# Swapping side chains on a nanobody against a Terrisporobacter protein

The target is the formylmethanofuran dehydrogenase subunit E domain-containing protein from Terrisporobacter.

Target sequence: MKSLFWEEAVRFHGHECPGLAIGVKACEAIISKMNIKPKKDEIICITENDTCPLDGIKYVFGCDYDKKNLFYKESEELAFNIFNVNNNDSLRIIYKGKNNADSKDEYIKYILNEDIDKLFDFSEVKYSL

Starting nanobody, numbered sequentially along the chain: QVKLEESGGGSVQAGGSLRLSCAASGHTSGILIMGWFRQVPGKEREGVARIRVADGSTWYADSVRDRFTISQDNAKNTVYLQMNSLKLEDTAIYYCTLLGITRTSDGLLYLVWGQGTQVTVSS

This is the structural model for those sequences.
């Protein structure tokens, strides 16, 4: 299955890379798990990794440091904490995919075609109440 | 801890107006969004209106757009919901909410709910 956002995310990012594929696929997983309407729901993200996958989140959800809806809390994991302001739902998503591919293009194809439950773990977002 | 103090609820005839207020106190740095959800008995809570504290941008549910206005007084960490042209279906418990992020390096989101204020609209 072609990714719903891949071609437009590549235009946004400027090139293809496995990191962007992870970010795009994470957005698909987040939308599915949380029933998000990407252009209607207001999303806040605390990213745990500030590399290429983040561009997928930025493109799909419109998150940006300058818009005060994107924040960075570094960890050892490739993970994103997503908060839907419209209904106060939240979800932490963690990438667990393995790069067993012989090339960058094969790794991208793996990420884009693999089941979201095999690519990601999901957990609760930690926040103060 | 952050605490929300709500006021302004009550009973009104259809077509009337009410103004809700919600003041935040305590450690209120890092406030991102303040607003209201409402709950009709037997139904899930729904978002009504919210304001982004930093730039004043607002959001309204379709059911209240053009009738309700949210505003803020940044000096008092207070938001107001002006509810005009009230309808029977606006009857609900209205909950003030505050979404913020801690100033620590950990940057944790926090969500505070008010105690709820009854709004009753009668014919």
């Amino acid at each position: 299955m072609k990714s719903l956002f891949w071609e437009e995310a590549v235009r946004f990012h400027g090139h293809e890379c496995p990191g962007l594929a992870i970010g795009v696929k994470a957005c698909e997983a987040i939308i599915s798990k949380m029933n998000i309407k990407p252009k209607k729901d207001e999303i806040i993200c605390i990213t745990e990794n500030d590399t290429c996958p983040l561009d997928g989140i930025k493109y799909v959800f419109g998150c940006d440091y300058d818009k005060k809806n994107l924040f960075y809390k570094e960890s050892e994991e490739l993970a994103f904490n997503i908060f839907n302001v419209n209904n106060n739902d939240s979800l932490r998503i963690i990438y667990k995919g393995k790069n067993n591919a012989d090339s960058k293009d094969e790794y991208i194809k793996y990420i884009l075609n693999e089941d979201i439950d095999k690519l990601f773990d999901f957990s609760e977002v930690k926040y103060s109440l | 801890q952050v605490k929300l103090e709500e006021s302004g609820g009550g009973s009104v005839q259809a077509g009337g107006s009410l103004r809700l207020s919600c003041a935040a106190s305590g450690h209120t740095s890092g406030i991102l969004i303040m607003g209201w959800f409402r709950q009709v008995p037997g139904k899930e809570r729904e978002g009504v209106a919210r304001i982004r504290v930093a730039d004043g941008s607002t959001w309204y549910a379709d059911s209240v757009r053009d009738r309700f206005t949210i505003s803020q007084d940044n000096a008092k960490n207070t938001v107001y919901l002006q509810m005009n042209s009230l309808k029977l279906e606006d009857t609900a418990i209205y909950y003030c909410t505050l979404l913020g992020i801690t100033r620590t390096s950990d940057g944790l989101l926090y969500l505070v709910w008010g105690q709820g204020t009854q709004v009753t609209v009668s014919s």

All structures and binding outcomes here come from evaluating computer-modelled complexes, and none was measured.

## R52A and D106G

The first candidate combined R52A in CDR2 with D106G in CDR3, and predicted binding was reduced. R52 had formed a salt bridge with target E42, while alanine made no lasting contact. D106 had rested against target K73, while glycine only grazed target K126 and Y127. The nanobody also shifted, moving its framework residue F37 from target N86 and N87 to E42 and V85. Either swap could have been responsible, and neither was kept.

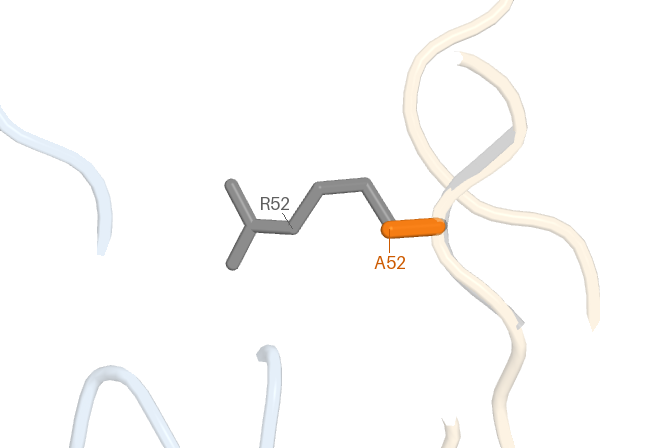
R52A, with the old binder overlaid on the new pose, the old side chain gray and the new one orange; target residues, blue in these close-ups, are too distant to appear. The close-ups each come from a single predicted structure, whose polar contacts are dashed; a bond that most other predictions lack is treated as absent in the text.

## A54D

With A54D in CDR2, predicted affinity increased. Alanine had no stable partner, but aspartate formed a salt bridge with K68 in a target loop. Binder S105 also gained a backbone hydrogen bond to target K73. Placing a negative charge beside a lysine probably turned an idle position into a useful one. This candidate became the parent sequence.

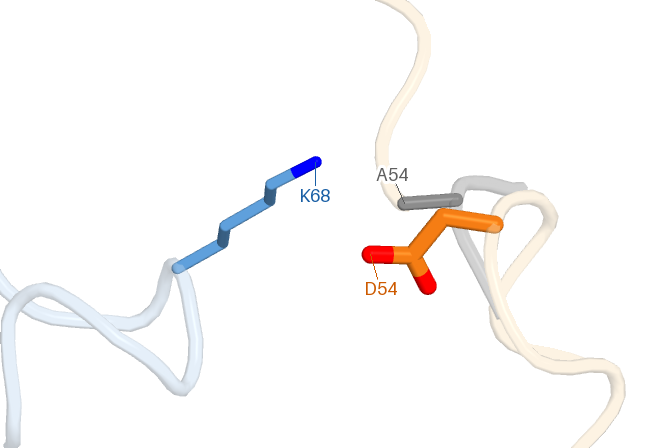
A54D beside target K68.

## I33A

I33A in CDR1 left the nanobody much less likely to bind, by the model. Isoleucine had sat against target V85, and with alanine the complex could not be placed reliably. A lone methyl group may be too small to maintain that hydrophobic contact. The parent sequence kept I33.

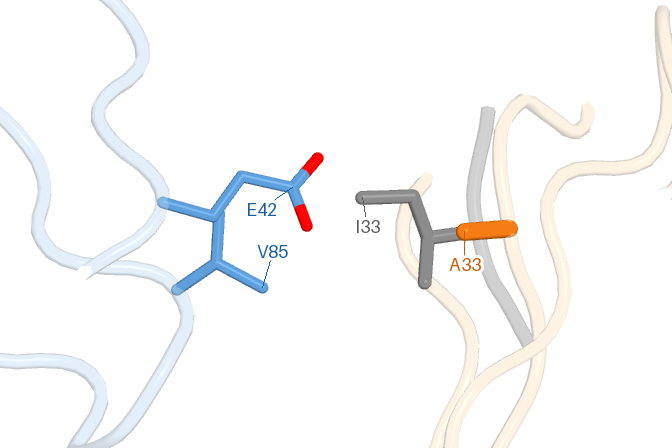
I33A overlaid on the earlier pose, with target E42 and V85.

## I33L and L99Y

Pairing I33L with L99Y in CDR3 sharply reduced predicted binding. In the parent sequence, I33 met target V85, and L99 lay at the fringe of target I44, V85 and L129. The candidate had no dependable binding geometry. Leucine branches differently from isoleucine and tyrosine needs more room than leucine, so either might have spoiled the fit. Both were dropped.

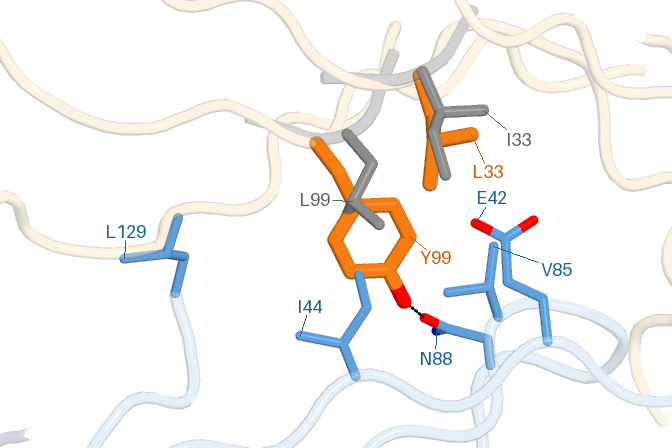
L99Y and I33L with target E42, I44, V85, N88 and L129.

## I33T and W59L

Predicted affinity fell steeply when I33T was combined with W59L in CDR2. The model found no convincing arrangement for the complex. Threonine keeps isoleucine's branch near the backbone but is shorter and polar, plausibly a poor partner for target V85. W59 had only brushed target N86, though a tryptophan can also support the binder's own structure. The two effects could not be separated, and the parent sequence stayed.

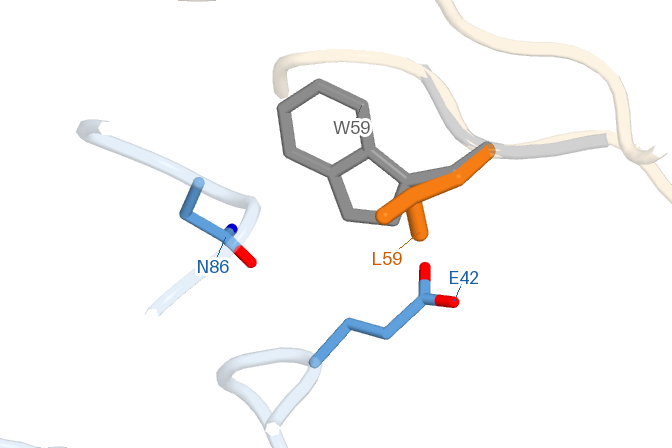
W59L overlaid on the earlier pose, with target E42 and N86.

## R52K

The charge-preserving swap R52K decreased predicted affinity. In the parent sequence, R52 both paired with target E42 and hydrogen-bonded to the backbone of target K67 and K68. Lysine kept only the salt bridge, and binder S105 lost its bond to target K73. Arginine's broad guanidinium group can serve several partners at once, which probably explains why charge alone fell short. R52 was retained.

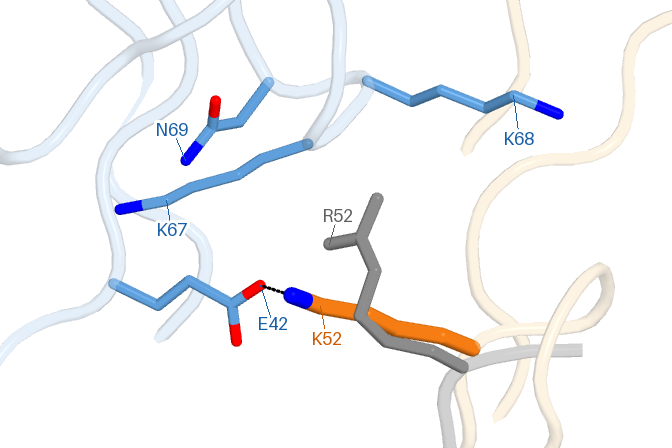
R52K with target E42, K67, K68 and N69.

## R50N

R50N, also in CDR2, made binding less likely in the model. R50 had done three jobs on the target: a salt bridge to E42, a hydrogen bond to N86 and packing against E42 and V85. Asparagine hardly reached V85 and N86. Binder W59 picked up a hydrogen bond to N86, but that apparently did not make up for losing a long, charged side chain. The swap was discarded.

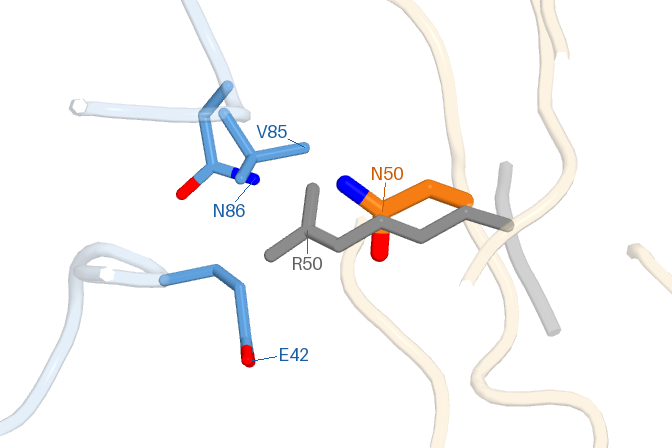
R50N with target E42, V85 and N86.

## W59L and L108V

For W59L together with L108V in CDR3, predicted binding was greatly reduced. L108 had leaned on target Y127, and W59 had been marginal to target N86. No trustworthy model of the complex emerged. The shorter valine may have failed to reach Y127, or the tryptophan may have mattered more than its contacts suggested. W59L was never tested alone, so the cause stayed open. Neither swap was carried forward.

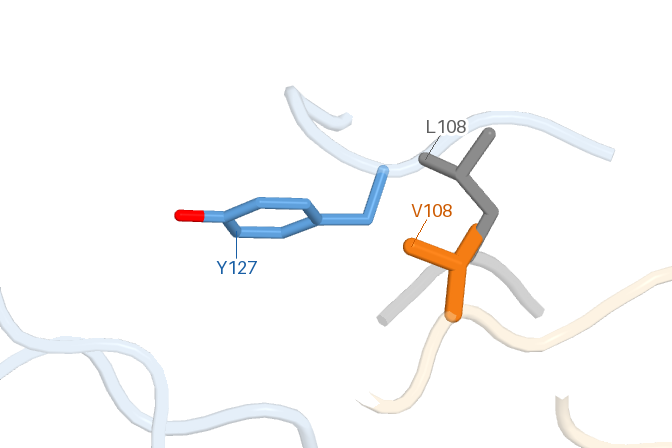
L108V overlaid on the earlier pose, with target Y127.

## I101V

Trimming one carbon with I101V in CDR3 improved predicted binding. Both side chains lay against target F71, so the visible differences were further along the loop. Binder T104 and G107 made backbone hydrogen bonds to target K73 in place of the one from S105, and binder L108 moved from target Y127 to I46. The smaller side chain may have let CDR3 settle more comfortably along the target's strands. V101 joined D54 in the parent sequence.

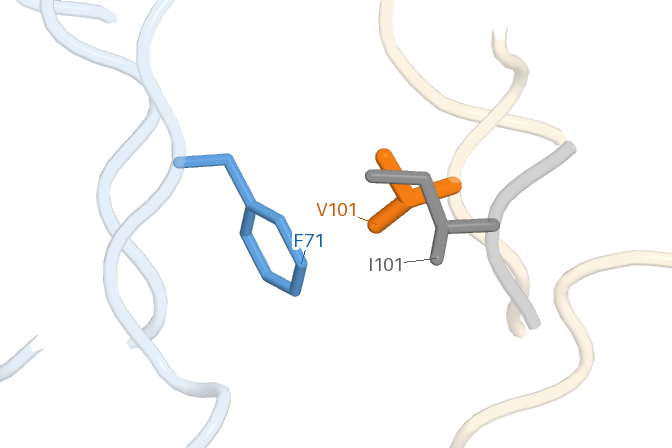
I101V against target F71.

## L111Y

After L111Y in CDR3, the model rated the nanobody far less likely to bind. Leucine had nestled against target F83, N88 and Y127. Tyrosine touched the same residues and added a hydrogen bond to N88, so the contacts do not explain the decline. One possibility is that the larger, more polar side chain fitted the space poorly. Leucine stayed.

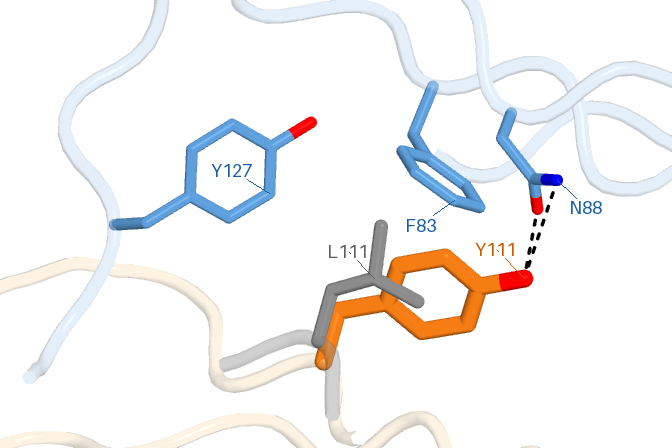
L111Y among target F83, N88 and Y127.

## I33D and L111I

I33D and L111I together brought a large decrease in predicted affinity. The parent sequence had I33 against target V85 and L111 against target F83, N88 and Y127, but this candidate's placement was uncertain. Aspartate put a negative charge by hydrophobic V85 and near acidic E42, a likely mismatch. The altered branching at binder position 111 could also have contributed. Both swaps were set aside.

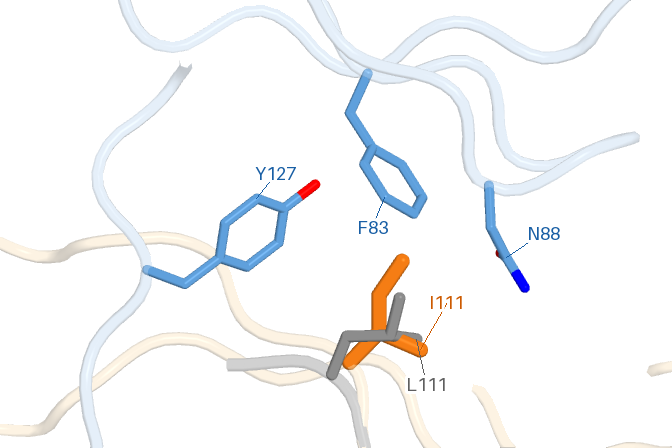
L111I overlaid on the earlier pose, with target F83, N88 and Y127.

## L32I and G107V

Predicted binding improved with L32I in CDR1 and G107V in CDR3. L32 had contacted target F71, and isoleucine reached both F71 and I44. G107 had offered a backbone hydrogen bond to target K73, whereas valine laid a side chain against K73 and I46. Nearby, binder D106 gained a salt bridge with K73, binder T104 lost its bond to that lysine, and binder L108 moved to target K126 and Y127.

Fuller coverage of the target's hydrophobic strand residues is a reasonable explanation, although neither swap can be credited alone. Both entered the parent sequence.

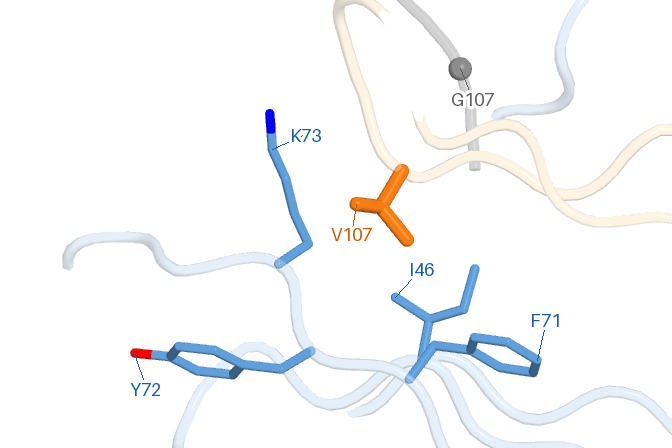
G107V, with the old binder overlaid on the new pose and target I46, F71, Y72 and K73 shown.

## R50T and R103K

The candidate carrying R50T and the CDR3 swap R103K had much lower predicted affinity. Threonine gave up R50's contacts with target E42 and V85 and only skimmed N86. R103 had lain against target F71, while lysine found no consistent partner. Binder I32 and V107 also lost their contacts with target I44 and I46, respectively. The result agreed with a need for arginine at position 50, but R103K may have added to the cost. Neither was kept.

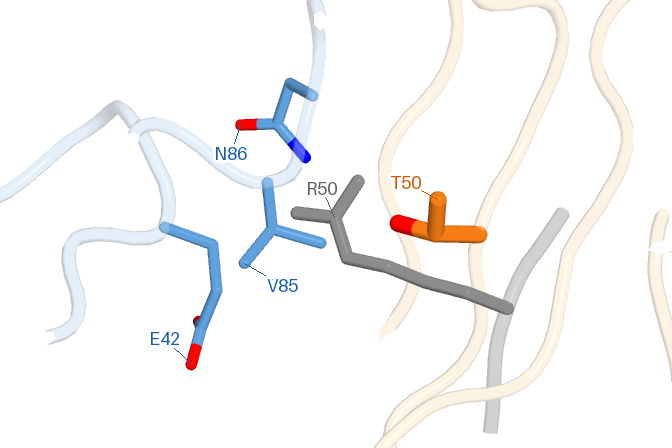
R50T with target E42, V85 and N86.

## R52Q

R52Q reduced predicted binding substantially. Glutamine made a hydrogen bond to target K68 but lost the salt bridge to E42 and the bond to the K67 backbone. Binder D54's salt bridge with K68 disappeared too, as did binder F37's contacts with target N87 and N88. Taken with the lysine result, this suggests that position 52 needs both a positive charge and arginine's hydrogen-bonding reach. The parent sequence was unchanged.

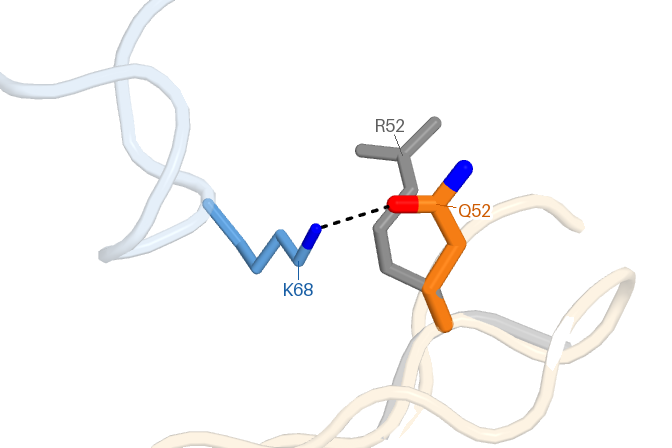
R52Q near target K68, with the old binder overlaid on the new pose.

## R50V and L111F

By the model, R50V with L111F was far less likely to bind. The resulting complex was too uncertain to read contacts from. Valine cannot reproduce R50's polar bonds to target E42 and N86, and phenylalanine may have crowded the space L111 occupied by target F83 and N88. Either could account for the loss, and both were rejected.

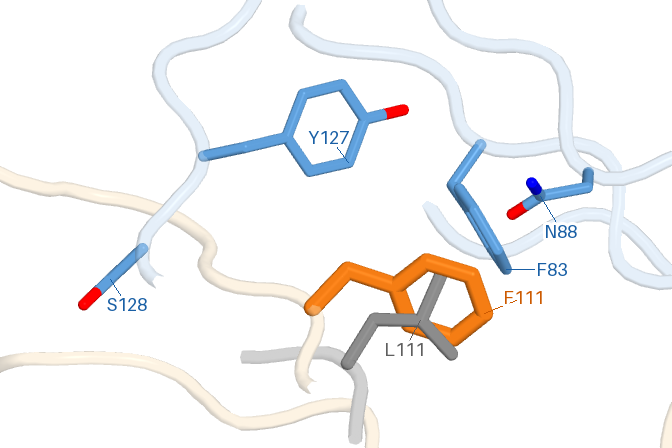
L111F with target F83, N88, Y127 and S128.

## L111R

With L111R, predicted affinity decreased markedly. Arginine stayed against target N88 and hydrogen-bonded to it, but lost leucine's contact with F83. Binder L109 gained backbone bonds to target Y127 and L129, while binder I32 and V107 lost contacts with target I44 and K73, respectively. As with tyrosine, an extra bond to N88 did not rescue the candidate, suggesting that this spot prefers a compact, nonpolar side chain. L111 was retained.

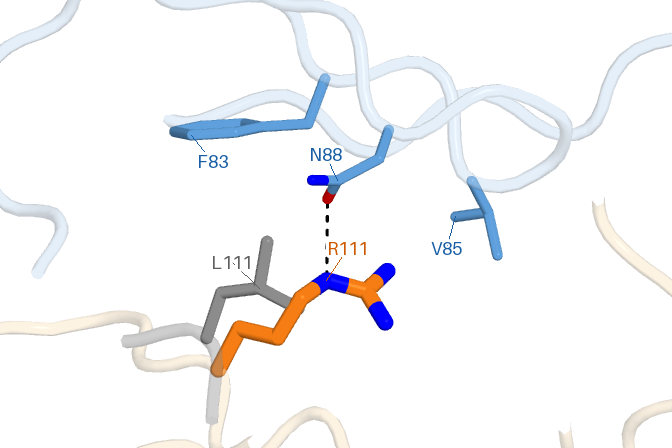
L111R with target F83, V85 and N88.

## The final design

The best candidate overall carried L32I, A54D, I101V and G107V. Its predicted binding was greatly improved over the starting nanobody, and its interface was modelled with confidence.

Final sequence: QVKLEESGGGSVQAGGSLRLSCAASGHTSGIIIMGWFRQVPGKEREGVARIRVDDGSTWYADSVRDRFTISQDNAKNTVYLQMNSLKLEDTAIYYCTLLGVTRTSDVLLYLVWGQGTQVTVSS

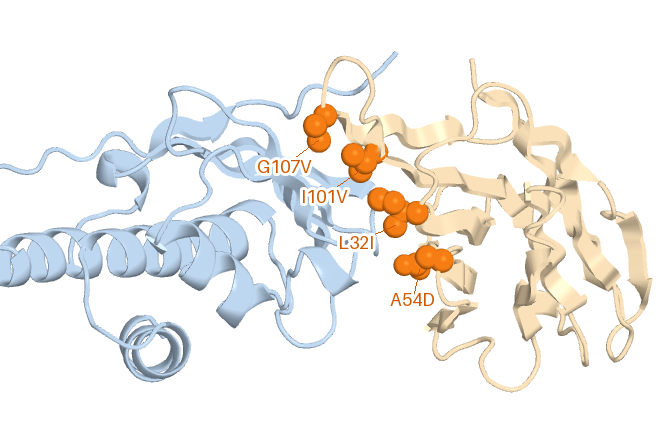
The final complex, with the target pale blue, the binder pale orange and the changed side chains as orange spheres.

## What this target wants from a binder

The predictions favor a charged CDR2 facing the target's loops. Binder R50 and R52 both pair with target E42, with R50 also bonding to N86 and R52 to the backbone of K67 and K68. An aspartate at binder position 54 complements target K68. Alongside them, framework F37 covers target N86 through N88.

Against the target's strands and the adjoining V85, the model prefers medium-sized aliphatic side chains. Binder I32 meets I44 and F71, I33 meets V85, V101 meets F71, V107 meets I46 and K73, and L99 and L111 meet F83. CDR3 completes the interface with R103 against target F71, D106 paired with target K73, and L108 and L109 along the target's tail, where L109 makes a backbone hydrogen bond with S128. Many of these positions were changed only in pairs or not at all, so their individual preferences are less certain.

The predictions argue against replacing R50 or R52, even with lysine at 52, against shrinking I33, and against large or polar residues at 111. Swapping W59 also calls for caution. Here, modelled binding gained from one well-placed charge and modest aliphatic adjustments, and an added hydrogen bond was no guarantee of improvement.